A nanobody against an acidobacterial cohesin domain

The surface in question was a patch of beta strands and adjoining loops on a cohesin domain-containing protein from unclassified Acidobacteriota. It mixed greasy side chains with polar groups and exposed backbone. Every structure and every statement about binding here came from prediction, and nothing was measured.

The target: MRVGSGPYTVPISVAGASRLSTITISVTYNPALVRVRSVQEGTFMRQGGIAPAFNSQVDEKSGRIDIVITRPGDQTGASTAGLLAAILLEPLAAGTGSLAVTGSATVPGGASAPLQFLPAGITVR

The starting nanobody, our first baseline: DVQLQASGGGSVQAGGSLRLSCVASQNIDIDFWVGWYRQVPGSQRERVALIEFDDIDYAGSVEGRFTISRDNAKNSIYLQMNNLKPEDSAVYYCRALASRFYWGQGTQVTVSS

Structure prediction before any mutation:
Amino acid sequence: MRVGSGPYTVPISVAGASRLSTITISVTYNPALVRVRSVQEGTFMRQGGIAPAFNSQVDEKSGRIDIVITRPGDQTGASTAGLLAAILLEPLAAGTGSLAVTGSATVPGGASAPLQFLPAGITVR
Amino acid sequence: DVQLQASGGGSVQAGGSLRLSCVASQNIDIDFWVGWYRQVPGSQRERVALIEFDDIDYAGSVEGRFTISRDNAKNSIYLQMNNLKPEDSAVYYCRALASRFYWGQGTQVTVSS
């Protein structure tokens, strides 16, 4: 991405999922390089026609995004792979950084589920 | 894995029109993010047109002449190119967001004066 250009989209995705009911995601970034324009809901947690509760908070000072997605009342869960969220970034300054993505998930009933995130990186020129 | 197949390129005289098409290989949800890029040999790919959630954006050099659209029922993305100029000659690539970003194979557009 280049300073002064339009926003860039960074996908947050999951693969190999089995029956996910709640997902909590924490993203850290360098707020000197980019500003978060918005955090958009993906379709993964909408599987089976469920309307999930999608909540996000951005702390621009620390460069942290927290996302919680819950499938209310669903005993099936969401499986396989898909887009959890998309982060729309605006470049502020030249430099190289990455988005560090961590998180956890549960199945219906609250037991932990294994979770793998696809990697994301950014370079501002 | 999703594959994007771009087509509709060709040769045209300046002032002419072409319509590029891009078809996704799977029934996927491409209505979040779709874009067209172009590349002249020796240069980086440049963004031409983008649908990004609810927003549509065009490079200044093509605004008013090019129109991006999509048909989700056909898993297809289009670029209508009108009033073509020799400067529009390039390989055009579609790009779409599914679980990650995917690129299509390029389609050559050549505009002669």

Numbering ran sequentially along each chain, without an antibody scheme. Swaps were always in the nanobody, whose binding loops are CDR1, CDR2 and CDR3.

The first design changed tryptophan 33 to phenylalanine, aspartate 55 to valine and arginine 100 to serine, one swap per loop. It was expected to reduce affinity. Neither it nor the baseline docked convincingly, so contacts offered no explanation.

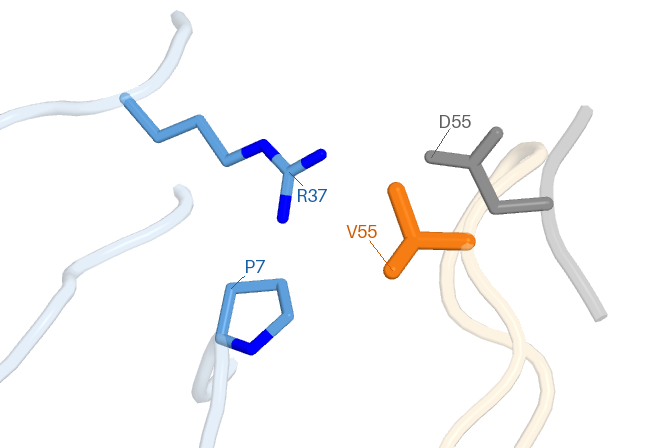
Aspartate 55 to valine near target Pro7 and Arg37, with the old side chain gray, the new one orange and target residues blue. In every panel, a dashed line is a polar contact in that particular model; the description keeps to bonds found in a majority of the models.

In CDR3, serine 99 to phenylalanine with phenylalanine 101 to leucine was also expected to reduce affinity. The aromatic ring moved along the loop, but no reliable binding position emerged.

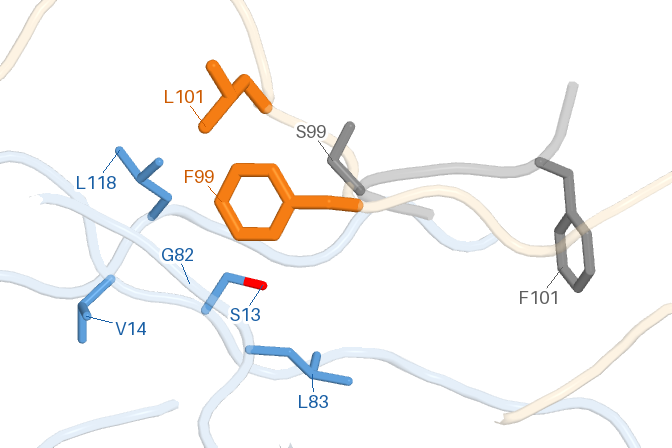
Both CDR3 swaps, with target Ser13, Gly82 and Leu83.

Next came glutamate 52 to tyrosine and phenylalanine 53 to isoleucine in CDR2, with leucine 97 to valine in CDR3. Expected affinity fell. The placement remained uncertain, and the starting nanobody stayed the baseline.

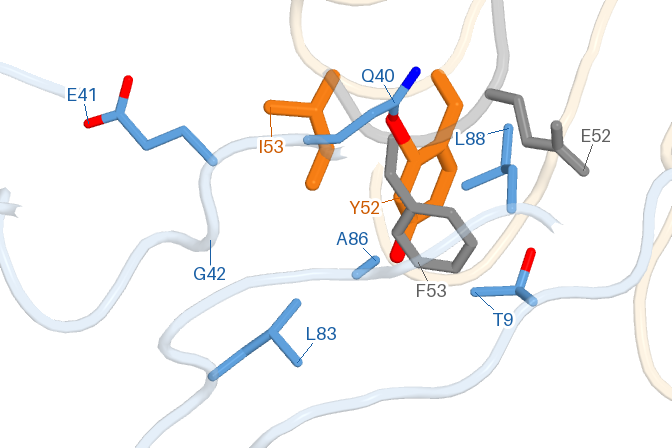
The swaps at 52 and 53, with target Thr9, Gln40 and Leu88.

Phenylalanine 32 to leucine in CDR1, with serine 99 to aspartate, was expected to enhance affinity greatly. A credible complex appeared. Leu32 rested against the target's Gly42 and Thr43, while Asp99 lay against its Gly82 and made a backbone hydrogen bond to its Ser13. A smaller side chain may have suited that target loop, though neither swap was tried alone. This became the baseline.

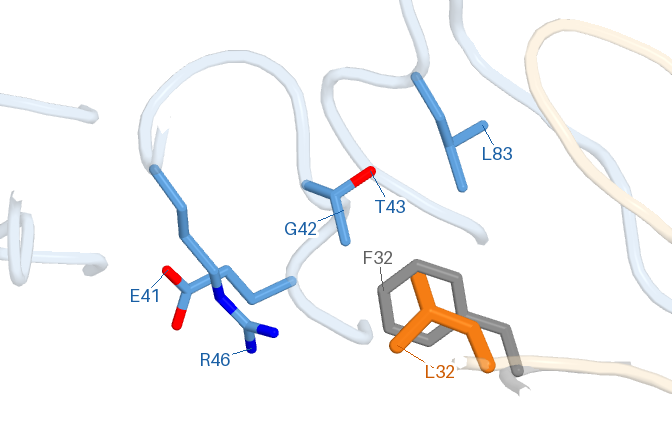
Phenylalanine 32 to leucine, with target Gly42 and Thr43.

With tryptophan 33 to leucine and phenylalanine 53 to tyrosine, a large reduction in affinity was expected. Trp33 had touched and hydrogen-bonded to target Thr9, and Phe53 had covered target Gln40, Ala86 and Leu88. The docking became unreliable, perhaps because both footholds were disturbed together.

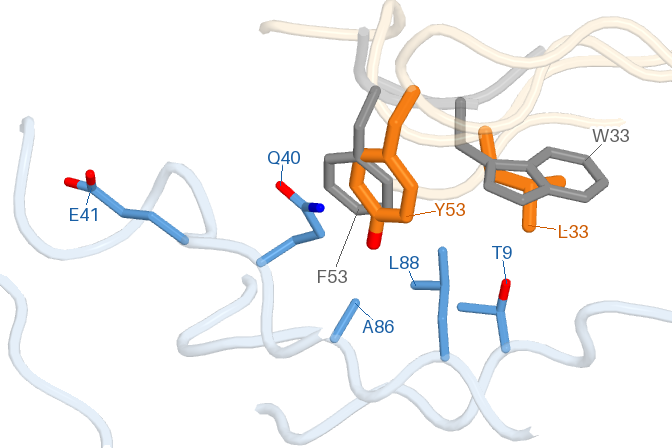
The swaps at 33 and 53, with target Thr9, Gln40 and Leu88.

Two CDR1 swaps, aspartate 29 to glutamate and tryptophan 33 to phenylalanine, were expected to enhance affinity. Asp29 had only grazed target Thr43. Glu29, one carbon longer, hydrogen-bonded to that residue, backbone included, and nestled against Gly42 and Leu83, so extra reach plausibly helped.

Phe33 gave up the hydrogen bond to target Thr9, but the nanobody's Glu52 gained one to Thr9's backbone, and Phe53 now touched Thr9 too. Leu32 shifted to target Gln40. Both swaps entered the baseline.

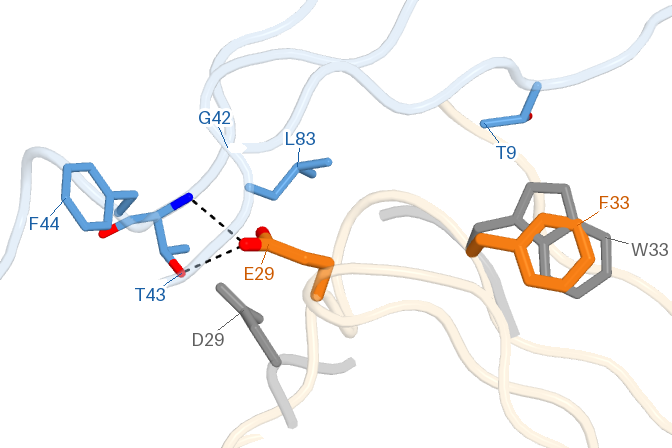
The swaps at 29 and 33, with target Thr9, Gly42 and Thr43.

Glutamate 29 to aspartate, glutamate 52 to serine and phenylalanine 101 to serine together were expected to reduce affinity sharply. The old residues had held the target's Thr43 loop, its Thr9 and Leu88, and its Thr9 and Pro11, respectively. All three side chains shrank, and no dependable complex remained.

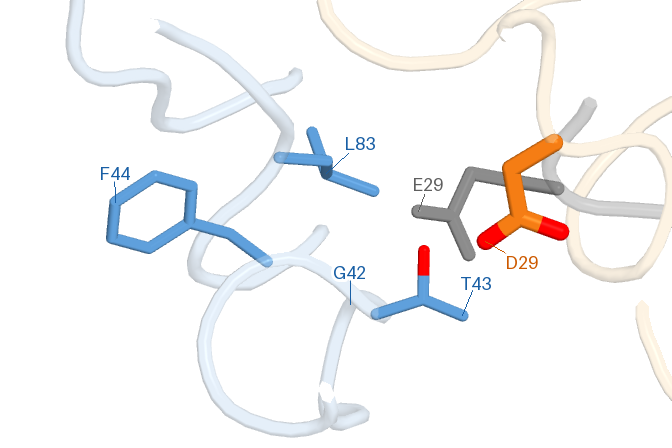
Glutamate 29 to aspartate, with target Gly42, Thr43 and Leu83.

For phenylalanine 53 to leucine with aspartate 99 to asparagine, expected affinity dropped steeply. Phe53 had spread across target Thr9, Ser38, Gln40, Ala86, Ile87 and Leu88, whereas leucine reached just Gln40 and Leu88. Glu52 also slid from target Leu88 to Pro7. Asn99 kept aspartate's contacts without its charge. Either the lost ring or the lost charge could have mattered.

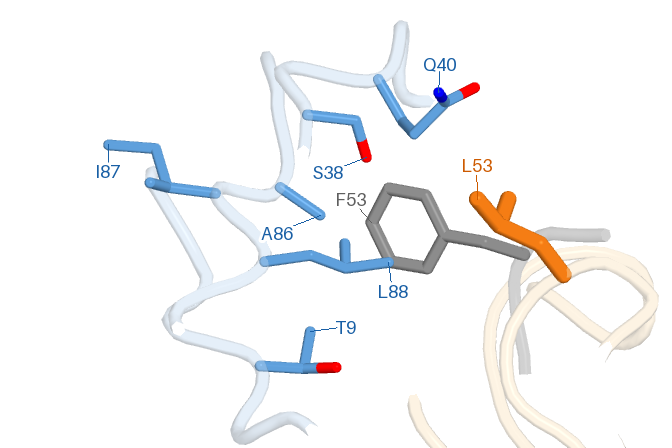
Phenylalanine 53 to leucine, with target Gln40, Ala86 and Leu88.

Another design paired glutamate 29 to aspartate with phenylalanine 101 to serine, and a major reduction in affinity was expected. Even with Glu52 intact, the nanobody had no trustworthy placement. That suggested a need for Glu29's reach, Phe101's ring against target Pro11, or both.

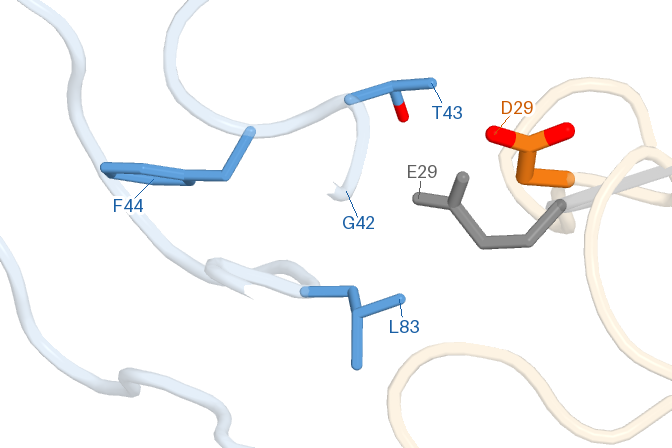
Glutamate 29 to aspartate, beside target Thr43 and Phe44.

In CDR2, phenylalanine 53 to tyrosine with aspartate 55 to alanine was expected to leave affinity about the same. Tyr53 retained only target Gln40, Ala55 lost a salt bridge to target Arg37, and Glu52 again traded Leu88 for Pro7. The contacts did not explain this tolerance, and they cautioned against blaming lost packing alone for the Leu53 result. The baseline stood.

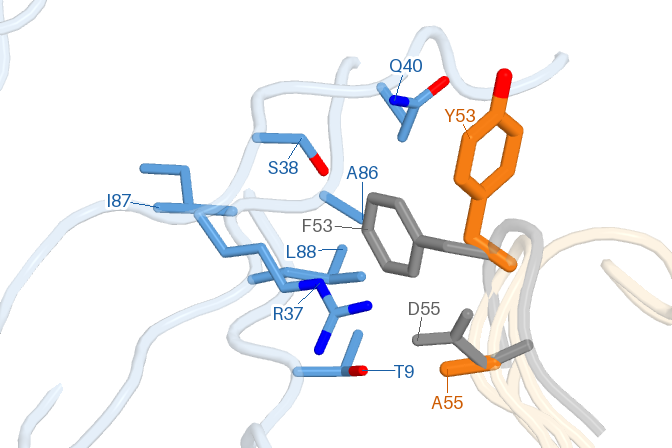
The swaps at 53 and 55, with target Arg37, Gln40 and Leu88.

Three CDR2 swaps, glutamate 52 to glutamine, aspartate 54 to glycine and aspartate 57 to glutamate, were expected to enhance affinity. Gln52 kept glutamate's bonds to target Thr9 and its contact with Leu88, and added a hydrogen bond to the backbone of Pro7. An amide can donate to a backbone carbonyl, which a charged carboxylate cannot, so it may have suited this stretch.

Gly54 gave up a faint touch on target Gln40, Glu57 newly brushed Gly6 and Pro7, and Asp55's salt bridge disappeared. All three swaps joined the baseline, with the credit undivided.

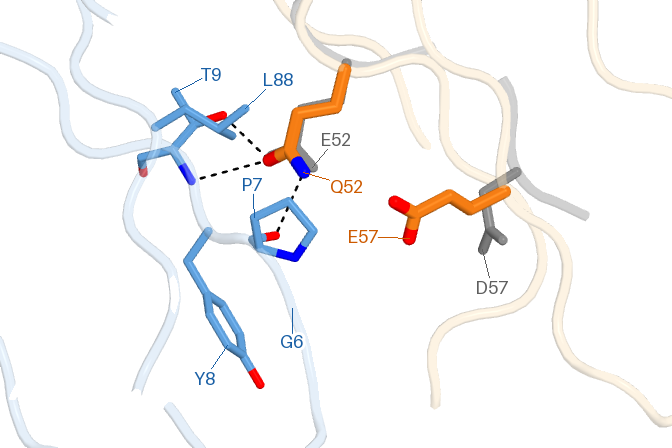
The swaps at 52 and 57, with target Gly6, Pro7 and Thr9.

Changing glutamine 52 to leucine and aspartate 99 to histidine was expected to reduce affinity. Leucine still met target Leu88 but, lacking polar side-chain atoms, lost the bonds to Pro7 and Thr9. His99 kept Ser13 and Gly82 but missed target Leu118, which Asp99 reached in this baseline. Either loss might have contributed.

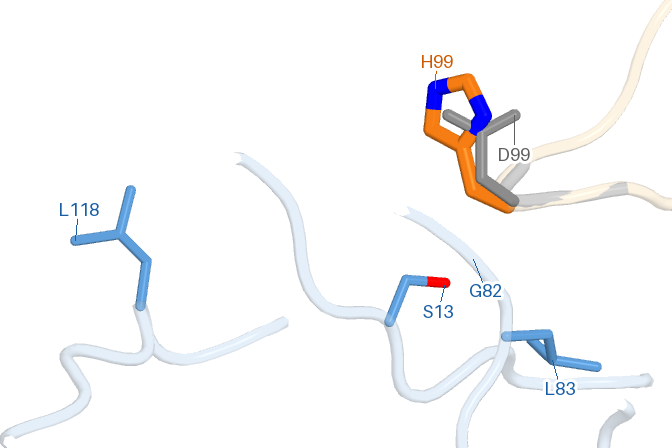
Aspartate 99 to histidine, with target Ser13, Gly82 and Leu118.

Glutamate 29 to arginine, aspartate 99 to leucine and phenylalanine 101 to leucine brought a large expected reduction in affinity. They reversed the charge at target Thr43, removed the one near Gly82 and took the ring off Pro11. With no credible complex left, the effects could not be separated.

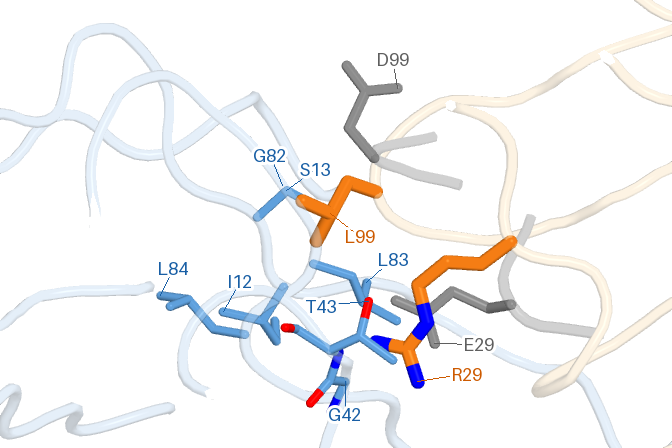
The swaps at 29 and 99, with target Ser13, Thr43 and Gly82.

Within CDR3, leucine 97 to alanine and phenylalanine 101 to tyrosine were expected to reduce affinity substantially. Leu97 had touched target Pro11 and Leu83, with Phe101 also against Pro11. The docking turned uncertain, possibly because trimming one side chain and adding a hydroxyl to the other spoiled a nonpolar cluster.

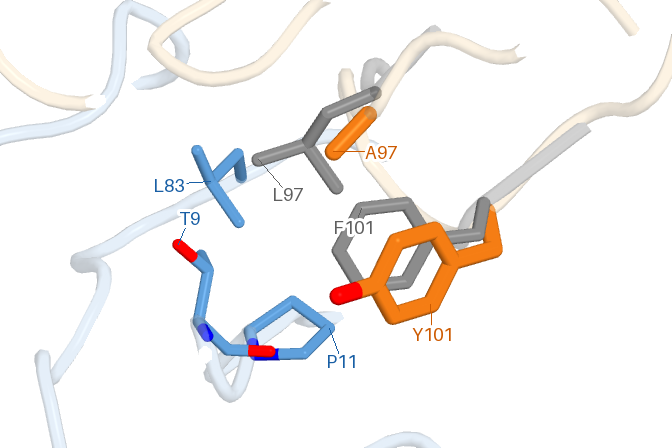
The swaps at 97 and 101, with target Thr9, Pro11 and Leu83.

After phenylalanine 33 to methionine and aspartate 99 to threonine, expected affinity was far lower. Met33, like phenylalanine, only skimmed target Thr9. Thr99 kept Ser13 and Gly82 but lost Leu118, and Gln52 lost its bond to Thr9's backbone. These modest changes did not fully explain so large a fall.

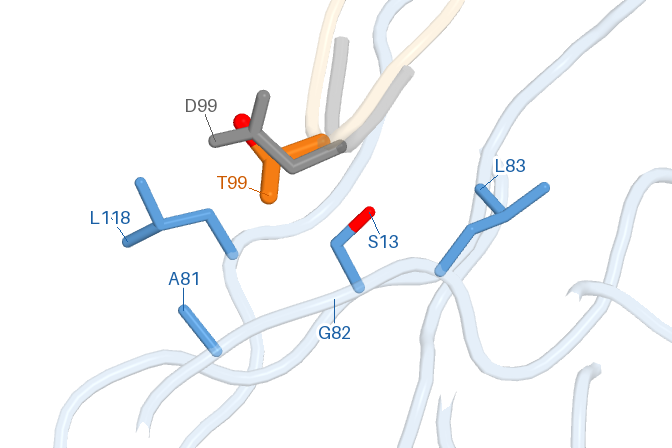
Aspartate 99 to threonine, with target Ser13, Gly82 and Leu118.

Alanine 98 to proline with phenylalanine 101 to leucine was expected to reduce affinity markedly. Ala98 had only brushed target Leu83, but proline may have constrained CDR3 just as the ring on Thr9 and Pro11 was removed. No convincing placement survived.

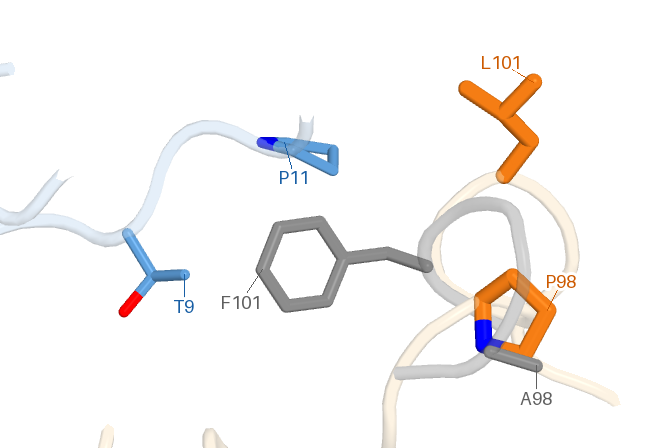
The swaps at 98 and 101, with target Thr9 and Pro11.

The best design was therefore the baseline carrying Glu29, Leu32, Phe33, Gln52, Gly54, Glu57 and Asp99. It docked confidently and was expected to bind far more tightly than the start.

Its sequence: DVQLQASGGGSVQAGGSLRLSCVASQNIEIDLFVGWYRQVPGSQRERVALIQFGDIEYAGSVEGRFTISRDNAKNSIYLQMNNLKPEDSAVYYCRALADRFYWGQGTQVTVSS

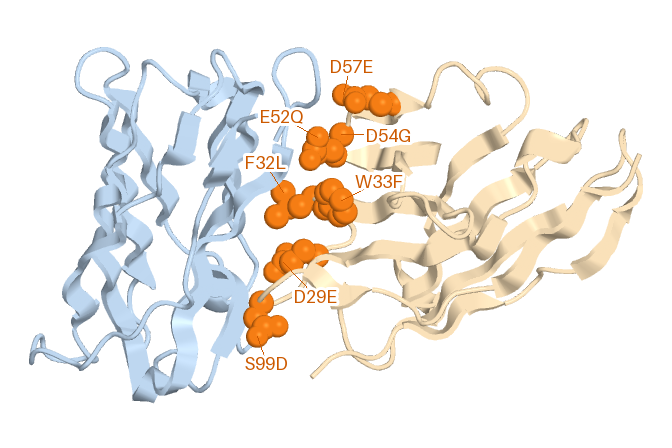
The final complex, with the target pale blue, the nanobody pale orange and side chains differing from the start as orange spheres.

So what did this target want? The predictions favored polar side chains able to reach its backbone: glutamate at nanobody position 29 for the Thr43 loop, and glutamine at 52 for Pro7 and Thr9. Between these they favored nonpolar cover, with Leu32 on target Gln40, an aromatic ring at 53 over the strands, and Leu97 and Phe101 around target Pro11. At 99 they favored aspartate, although the bond to Ser13 came from the backbone and survived several replacements.

The salt bridge to target Arg37 appeared dispensable. The predictions argued against shortening or reversing the charge of Glu29, removing the polar group at 52, trimming Leu97, putting proline at 98, or replacing Asp99 or Phe101. Because swaps always came in groups, each of these preferences remained an inference.